# A minibinder on the surface of an EssD-like domain

The surface covered by the binder consisted of lysine-rich loops and an adjoining stretch of helix bearing a tyrosine. It belonged to a type VII secretion system EssD-like domain-containing protein from Gammaproteobacteria. All structures and binding effects described here were predicted by computation, and none was measured in a laboratory.

Target sequence: MQVKIDGKYFDLKAGQKGAWNKLENKPEANSIYKFDNGYTYKTNANGRVNNVEANLKLETNDRNKYQQTNSGKNNGRLPDDHGGHLIASMFKGPGEGINIVPMDKTFNGSSGKWYQLETDWKKALENKQSVKVNIQPVYSAPGKRPDSFIVTHQIGSADPIRQTLKNTATGK

Starting binder, 80 residues: NNNYSTRQLIRMIKAVIADPGLTDDQVRERFLSLIVQLMRRNGASEKDVEEVVAEFSGVDPSDREEVQTFLEFVREEYIQ

Folding the sequences together gives this model.
């Protein structure tokens, strides 16, 4: 397995327009992908990301329309889903497929619970507070579409907050 | 001949994907050349063409199923 613990990509970088990293588009099963900014993605036995750890930074990364459009196509994606970022592009989230899952469009959209959470993190970072997050996509069916997300965040020195958000229009 | 139809261009692209004798570099070069022609024939802006060319950089040309999936993405988004 090319990304085993003794074969980790310690110097992996998120790709950018014109230089996308193909190794990050189709991650291997049971693997750990560690980026140079400390962001860490773990895959389960089915090759699906089930754990993301990040100390967020407010810095925009490029998006990849093909990866967002293609995420989960014929593999659990619903017709109106967004290709949602696990770590938003404004937090230097990669545009490669490892960071993209099918999300309910309302959930991910500007009135949705996912967008609200990302907005809260953005505001904290703008106020010079650290934001540490853990995101665990949860799968109850075959395919790339999570049915829910277990999200833990810690803003500054406050106690961590853990919540479960359903991959539905209302987040519930 | 600079006047290939949309149908002819798609047929030519599929022939590139299906050719087991092409190297990865040949697939990438010929696929992109034909995709650009297909997009321009169908009225895509130069900004859109540049975006699509850039997005292909993360596709492995030896993965012919992925190259086919990329063709379908271009058709769905730009060929209407």
């Amino acid at each position: 397995m090319q990304v085993k613990i003794d074969g980790k990509y310690f110097d992996l970088k998120a790709g950018q327009k014109g230089a996308w990293n193909k190794l990050e588009n189709k991650p291997e099963a049971n693997s750990i992908y560690k980026f140079d900014n400390g962001y860490t993605y773990k895959t389960n036995a089915n090759g699906r990301v089930n754990n993301v750890e990040a100390n967020l930074k407010l810095e925009t990364n490029d998006r990849n329309k093909y990866q967002q459009t293609n995420s989960g196509k014929n593999n659990g994606r619903l017709p109106d889903d967004h290709g949602g970022h696990l770590i938003a592009s404004m937090f230097k989230g990669p545009g490669e497929g490892i960071n993209i899952v099918p999300m309910d469009k309302t959930f991910n959209g500007s009135s949705g619970k996912w967008y609200q959470l990302e907005t809260d993190w953005k505001k904290a970072l703008e106020n010079k507070q650290s934001v540490k997050v853990n995101i665990q996509p949860v799968y109850s069916a075959p395919g790339k579409r999570p049915d829910s997300f277990i999200v833990t965040h810690q803003i500054g020195s406050a106690d961590p907050i853990r919540q479960t958000l359903k991959n539905t229009a209302t987040g519930k | 001949n600079n006047n290939y139809s949309t149908r002819q261009l798609i047929r030519m692209i599929k022939a590139v994907i299906a050719d087991p004798g092409l190297t990865d570099d040949q697939v990438r070069e010929r696929f992109l050349s034909l995709i650009v022609q297909l997009m321009r024939r169908n009225g895509a802006s130069e900004k859109d063409v540049e975006e699509v060319v850039a997005e292909f950089s993360g596709v492995d040309p030896s993965d012919r199923e992925e190259v086919q999936t990329f063709l379908e993405f271009v058709r769905e988004e730009y060929i209407q």

The binder's third helix lay along the target loop carrying Lys17 and Trp20. Its fourth helix and the connecting loop gathered around target Tyr66, while acidic side chains paired with target Lys26, Lys65 and Lys73. Each variant was made from, and compared with, the best design so far, called the template.

## The flanks, at target Lys17 and Lys65

Glu51Tyr, in the third helix, was predicted to bind worse. The glutamate had only grazed target Lys17, yet with tyrosine the binder could not be placed reliably. So faint a contact explained little, although the negative charge may have helped at longer range.

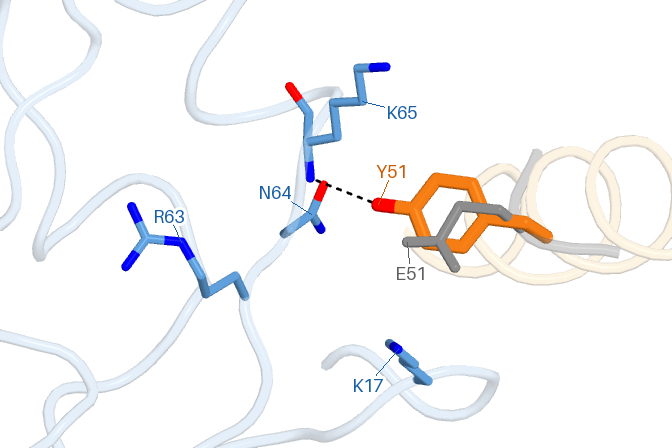
Glu51Tyr near target Lys17, Arg63, Asn64 and Lys65, with the old side chain gray, the new one orange and target residues blue. The close-ups each come from a single predicted structure, whose polar contacts are dashed; only those that persist from model to model count as bonds in the text.

Glu77Gln, in the fourth helix, left predicted binding about the same. The side chain still rested against target Lys65, and a hydrogen bond replaced the salt bridge. A neutral polar partner apparently sufficed, but the template kept its glutamate.

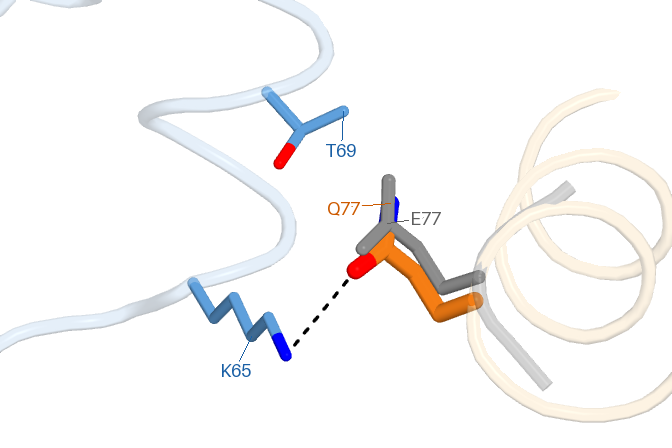
Glu77Gln beside target Lys65 and Thr69.

Together, Ala54Lys and Glu55Asp in the third helix were predicted to stabilize the complex greatly. Lys54 kept alanine's contact with target Lys17 and also met Gly18, forming a hydrogen bond between the two backbones. Asp55 retained glutamate's bond to the backbone of target Lys65, but lay against Lys17 and Asn64 instead of Lys65 and Tyr66. It gained a salt bridge to target Lys17 and a hydrogen bond to Trp20.

Nearby, binder Glu51 settled against target Lys17, and binder Ser57 bonded to the backbone of target Gly18. The shorter acid may have let the helix fit this loop more closely, though neither mutation was tested alone. Both entered the template.

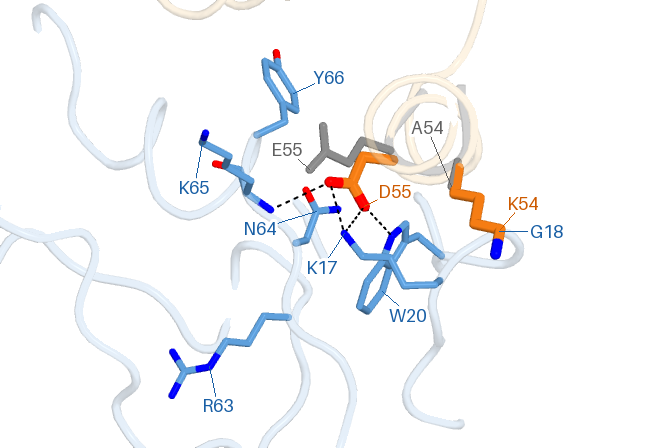
Ala54Lys and Glu55Asp among target Lys17, Gly18, Trp20, Asn64 and Lys65.

## Around target Tyr66

Glu66Asp, in the binder's fourth helix, was predicted to bind better and was carried forward. Aspartate gave up the salt bridge to target Lys26, kept the packing and hydrogen bond with target Tyr66, and added a bond to that tyrosine from its own backbone. Binder Glu77 also gained contact with target Lys65. A close fit around the tyrosine seemed worth more than the longer acid's ion pair.

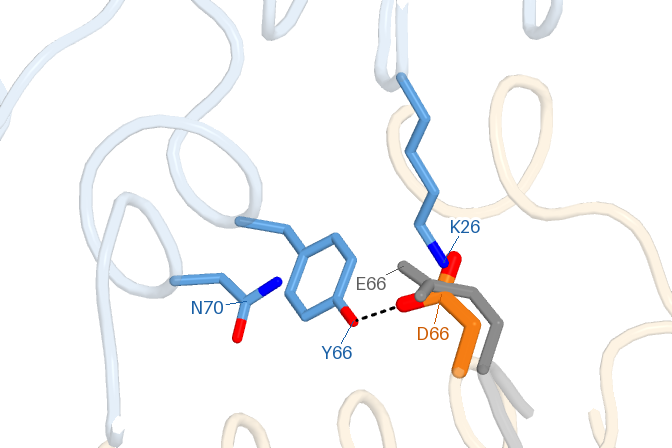
Glu66Asp with target Lys26, Tyr66 and Asn70.

The combination of Glu51Pro, Asp63Glu and Phe70Glu was predicted to destabilize the complex severely. No dependable binding arrangement emerged. In the template, Glu51 had brushed target Lys17, Asp63 had paired with target Lys26, and Phe70 had lain against target Tyr66. Proline could have disturbed the third helix, the longer acid could have misaligned the pair, and a carboxylate was probably a poor substitute for the ring.

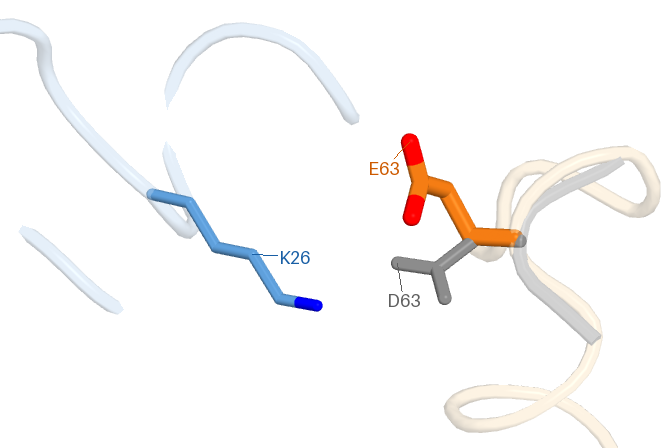
Asp63Glu near target Lys26, with the variant laid onto the template's pose.

With Phe73His in the fourth helix, the design was predicted to bind worse. Histidine touched target Lys65, Tyr66 and Thr69 just as phenylalanine had, but other contacts shifted. Binder Lys54 lost its backbone bond to target Gly18, and Asp55 lost its packing against target Lys17 and its bond to Trp20. New contacts, including a bond from binder Tyr78 to target Lys65, evidently did not compensate. The smaller, more polar ring may have changed how the binder sat.

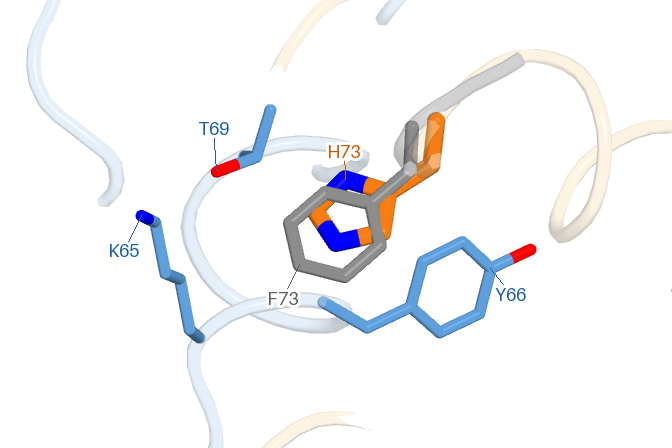
Phe73His against target Lys65, Tyr66 and Thr69.

## The binder's connecting loop and its neighbours

A variant carrying Lys54Glu, Asp60Asn and Thr69Val was predicted to bind far worse. Glu54 still touched target Lys17 and Gly18 but lacked the backbone bond, and its neighbour Asp55 let go of target Lys17 and Trp20. In the loop, Asn60 stayed against target Lys22 without the former salt bridge, while Val69 preserved threonine's contact with target Tyr66. The lost polar interactions were a plausible cause, although no single mutation could be blamed.

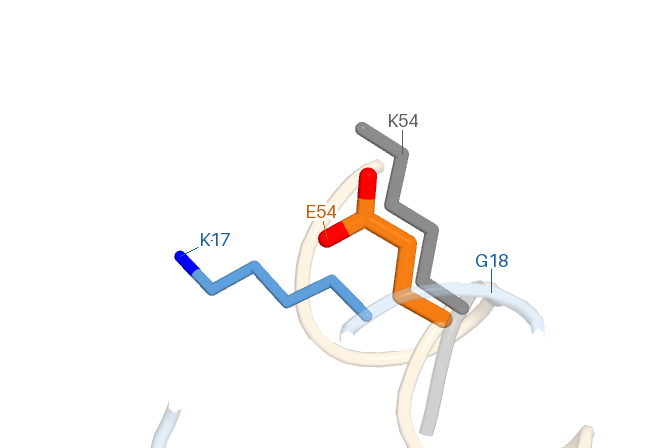
Lys54Glu beside target Lys17 and Gly18.

Val59Trp, Asp63Leu and Phe73Tyr were jointly predicted to destabilize the complex strongly. Valine had nestled against target Tyr66, whereas the bulky tryptophan only skimmed target Lys22. Leucine could not continue aspartate's salt bridge to target Lys26. Tyr73 kept the old ring's contacts, but binder Asp55 and Ser57 both lost their bonds to target Trp20. The pattern suggested that the remodelled loop fitted poorly.

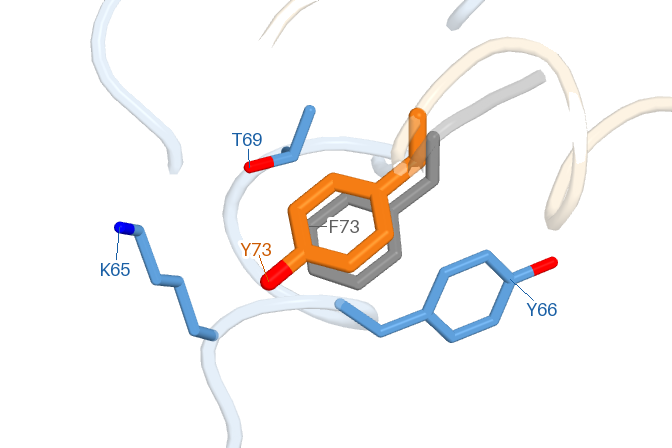
Phe73Tyr with target Lys65, Tyr66 and Thr69.

Ser57Gln, Asp60Asn and Asp63Asn gave a variant predicted to bind much worse. Its position on the target was uncertain, leaving only the old contacts to interpret. Ser57 had bonded to the backbone of target Ala19 and Trp20, where glutamine may have been too long. The aspartates had formed salt bridges with target Lys22 and Lys26, which neutral amides could not reproduce.

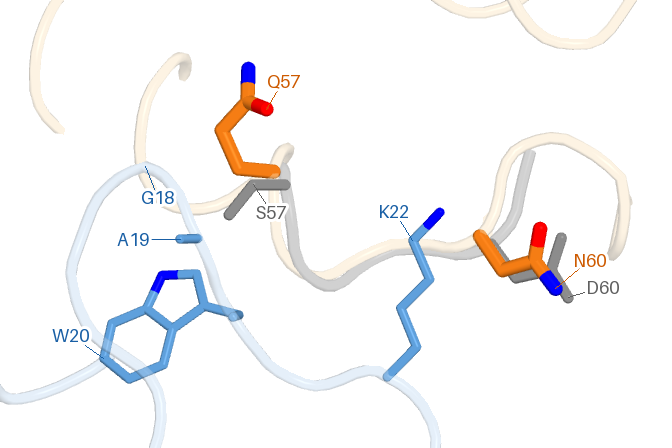
Ser57Gln and Asp60Asn near target Gly18, Ala19, Trp20 and Lys22.

## Outlying positions and the fourth helix

Ser33Asp, in the second helix, made no appreciable difference to predicted binding and was not retained. Neither residue had a lasting contact with the target, so the added charge presumably lay too far away to matter.

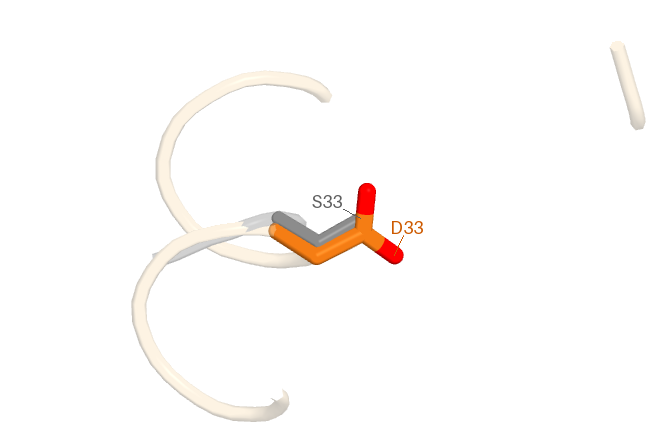
Ser33Asp, with no target residue close enough to be drawn.

Pairing Phe73Lys with Glu77Gln was predicted to destabilize the complex greatly. The binder found no convincing placement. Because Glu77Gln alone had been neutral in an earlier template, suspicion fell on the new lysine. It removed the ring that had covered target Lys65, Tyr66 and Thr69 and brought positive charge to an already basic patch.

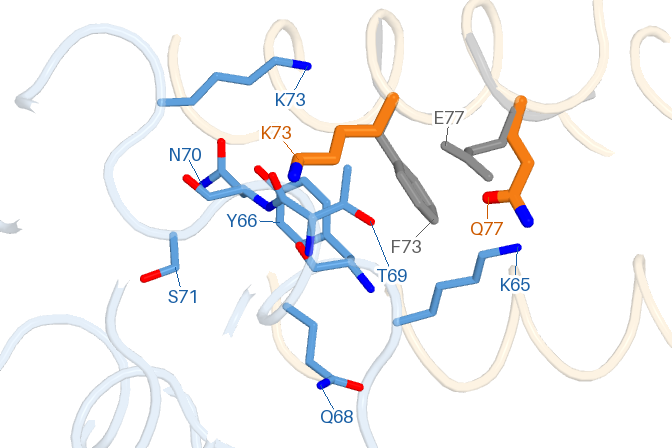
Phe73Lys and Glu77Gln laid onto the template's pose, near target Lys65, Tyr66, Thr69 and Lys73.

The variant with Ala44Val, Gln68Leu and Phe73Tyr was predicted to bind better and became the template. Binder positions 44, in a loop, and 68, in the fourth helix, made no persistent target contact before or after. Tyr73 covered the same target residues as phenylalanine. Binder Tyr78 gained a hydrogen bond to target Lys65, while Glu77 lost its packing there but kept its salt bridge. These small shifts did not clearly explain the gain.

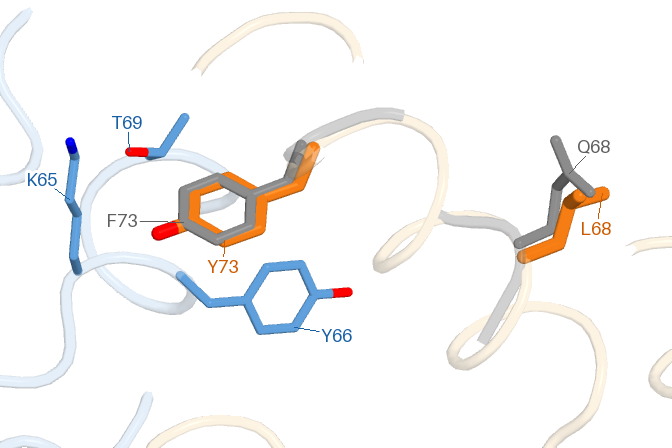
Phe73Tyr and Gln68Leu, shown with target Lys65, Tyr66 and Thr69.

## The target's rim of lysines

Glu51Lys, Asp55Gln and Glu76Arg produced a design predicted to bind far worse. No trustworthy complex was obtained. In the template, Glu51 and Asp55 had formed salt bridges with target Lys17, and Glu76 with target Lys73. Neutralizing one acid and reversing the others probably turned attraction into repulsion.

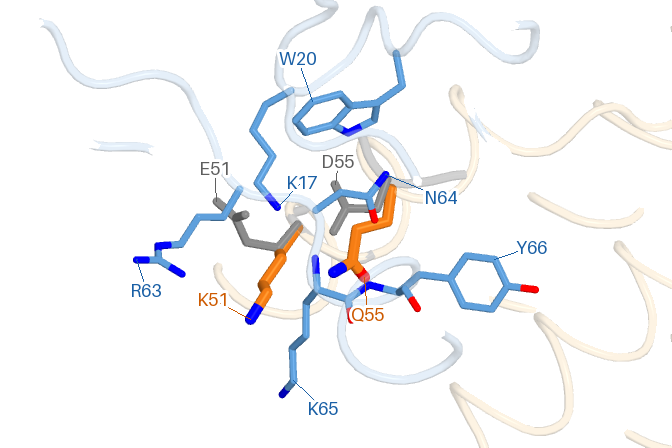
Glu51Lys and Asp55Gln laid onto the template's pose, near target Lys17, Trp20, Asn64 and Lys65.

Asp60Pro, Asp63Glu and Tyr78Asn were predicted to destabilize the complex sharply. The original residues had engaged target Lys22, Lys26 and Lys65, respectively, but the new contacts could not be established. Proline removed a charge and constrained the loop, while the other mutations altered side-chain reach. Any of these could have contributed.

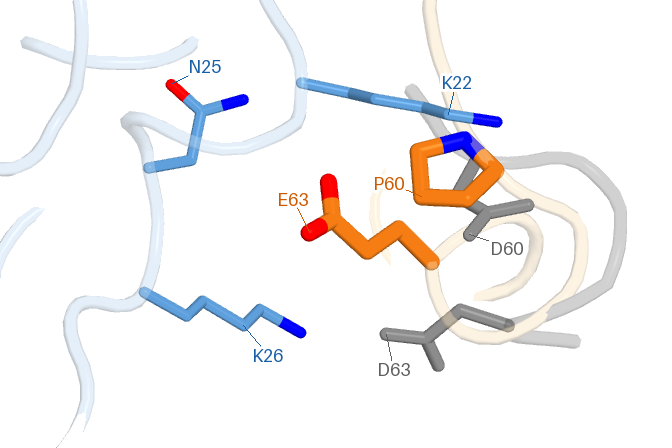
Asp60Pro and Asp63Glu laid onto the template's pose, beside target Lys22, Asn25 and Lys26.

## The target backbone at Gly18

Lys54Leu with Asp63Glu was predicted to bind worse. Leucine kept contact with target Lys17 and Gly18 but lost the backbone bond, and binder Asp55 shifted from target Lys17 and Trp20 toward Tyr66. Glu63 no longer paired with target Lys26 despite its unchanged charge, suggesting that this salt bridge depended on side-chain length.

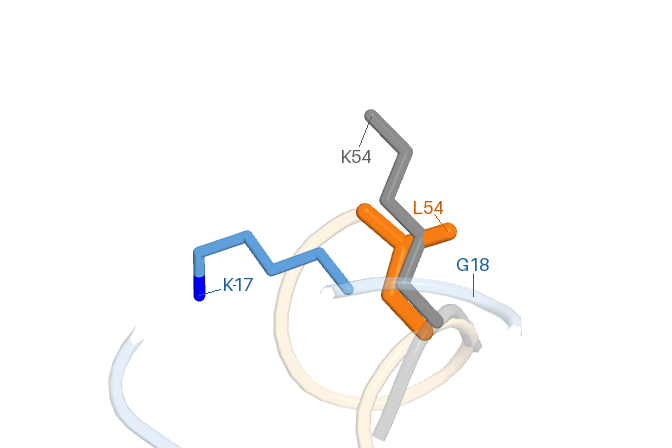
Lys54Leu next to target Lys17 and Gly18.

Lys54Gly combined with Tyr73Phe was predicted to destabilize the complex. Phenylalanine preserved tyrosine's contacts, but glycine only brushed target Gly18 and Trp20 and made no backbone bond. Binder Asp55 again left target Lys17 and Trp20. Every variant replacing Lys54 shared these losses, hinting that the lysine helped to position its neighbour.

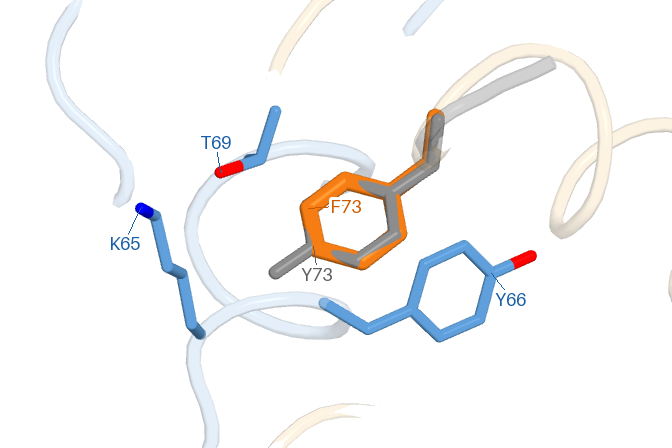
Tyr73Phe against target Lys65, Tyr66 and Thr69.

## The interface as a whole

The best design carried Ala44Val, Ala54Lys, Glu55Asp, Glu66Asp, Gln68Leu and Phe73Tyr. It was predicted to bind far better than the starting binder, and its interface was modelled with confidence.

Final sequence: NNNYSTRQLIRMIKAVIADPGLTDDQVRERFLSLIVQLMRRNGVSEKDVEEVVKDFSGVDPSDREDVLTFLEYVREEYIQ

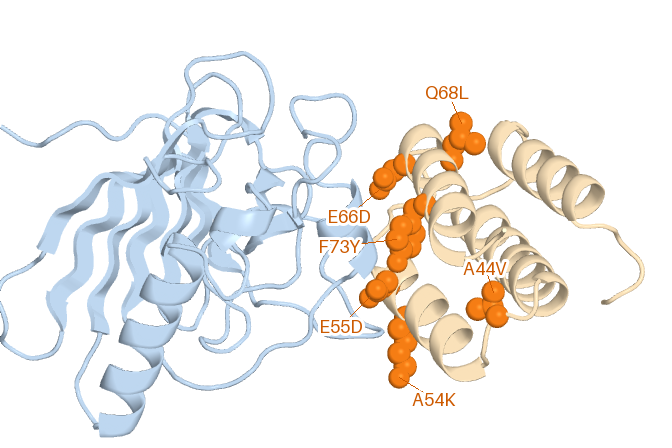
The whole final complex, with the target pale blue, the binder pale orange and side chains that differ from the start as orange spheres.

Along the target's loop from Lys17 to Trp20, the predictions favored a close polar fit from binder Lys54, Asp55 and the small Ser57. Around target Tyr66, they favored a short acid at binder position 66, hydrophobic Val59 and Phe70, and tyrosine or phenylalanine at 73. Acids at binder positions 51, 60, 63 and 76 met the surrounding lysines, with aspartate apparently preferred at 63, whereas 77 tolerated a neutral amide.

Many of these preferences were inferred from combined mutations. Within that limit, the predictions argued against replacing binder Lys54, putting histidine or lysine at 73, crowding the connecting loop, introducing proline at the interface, or stripping away the acids that faced target Lys17, Lys22 and Lys26.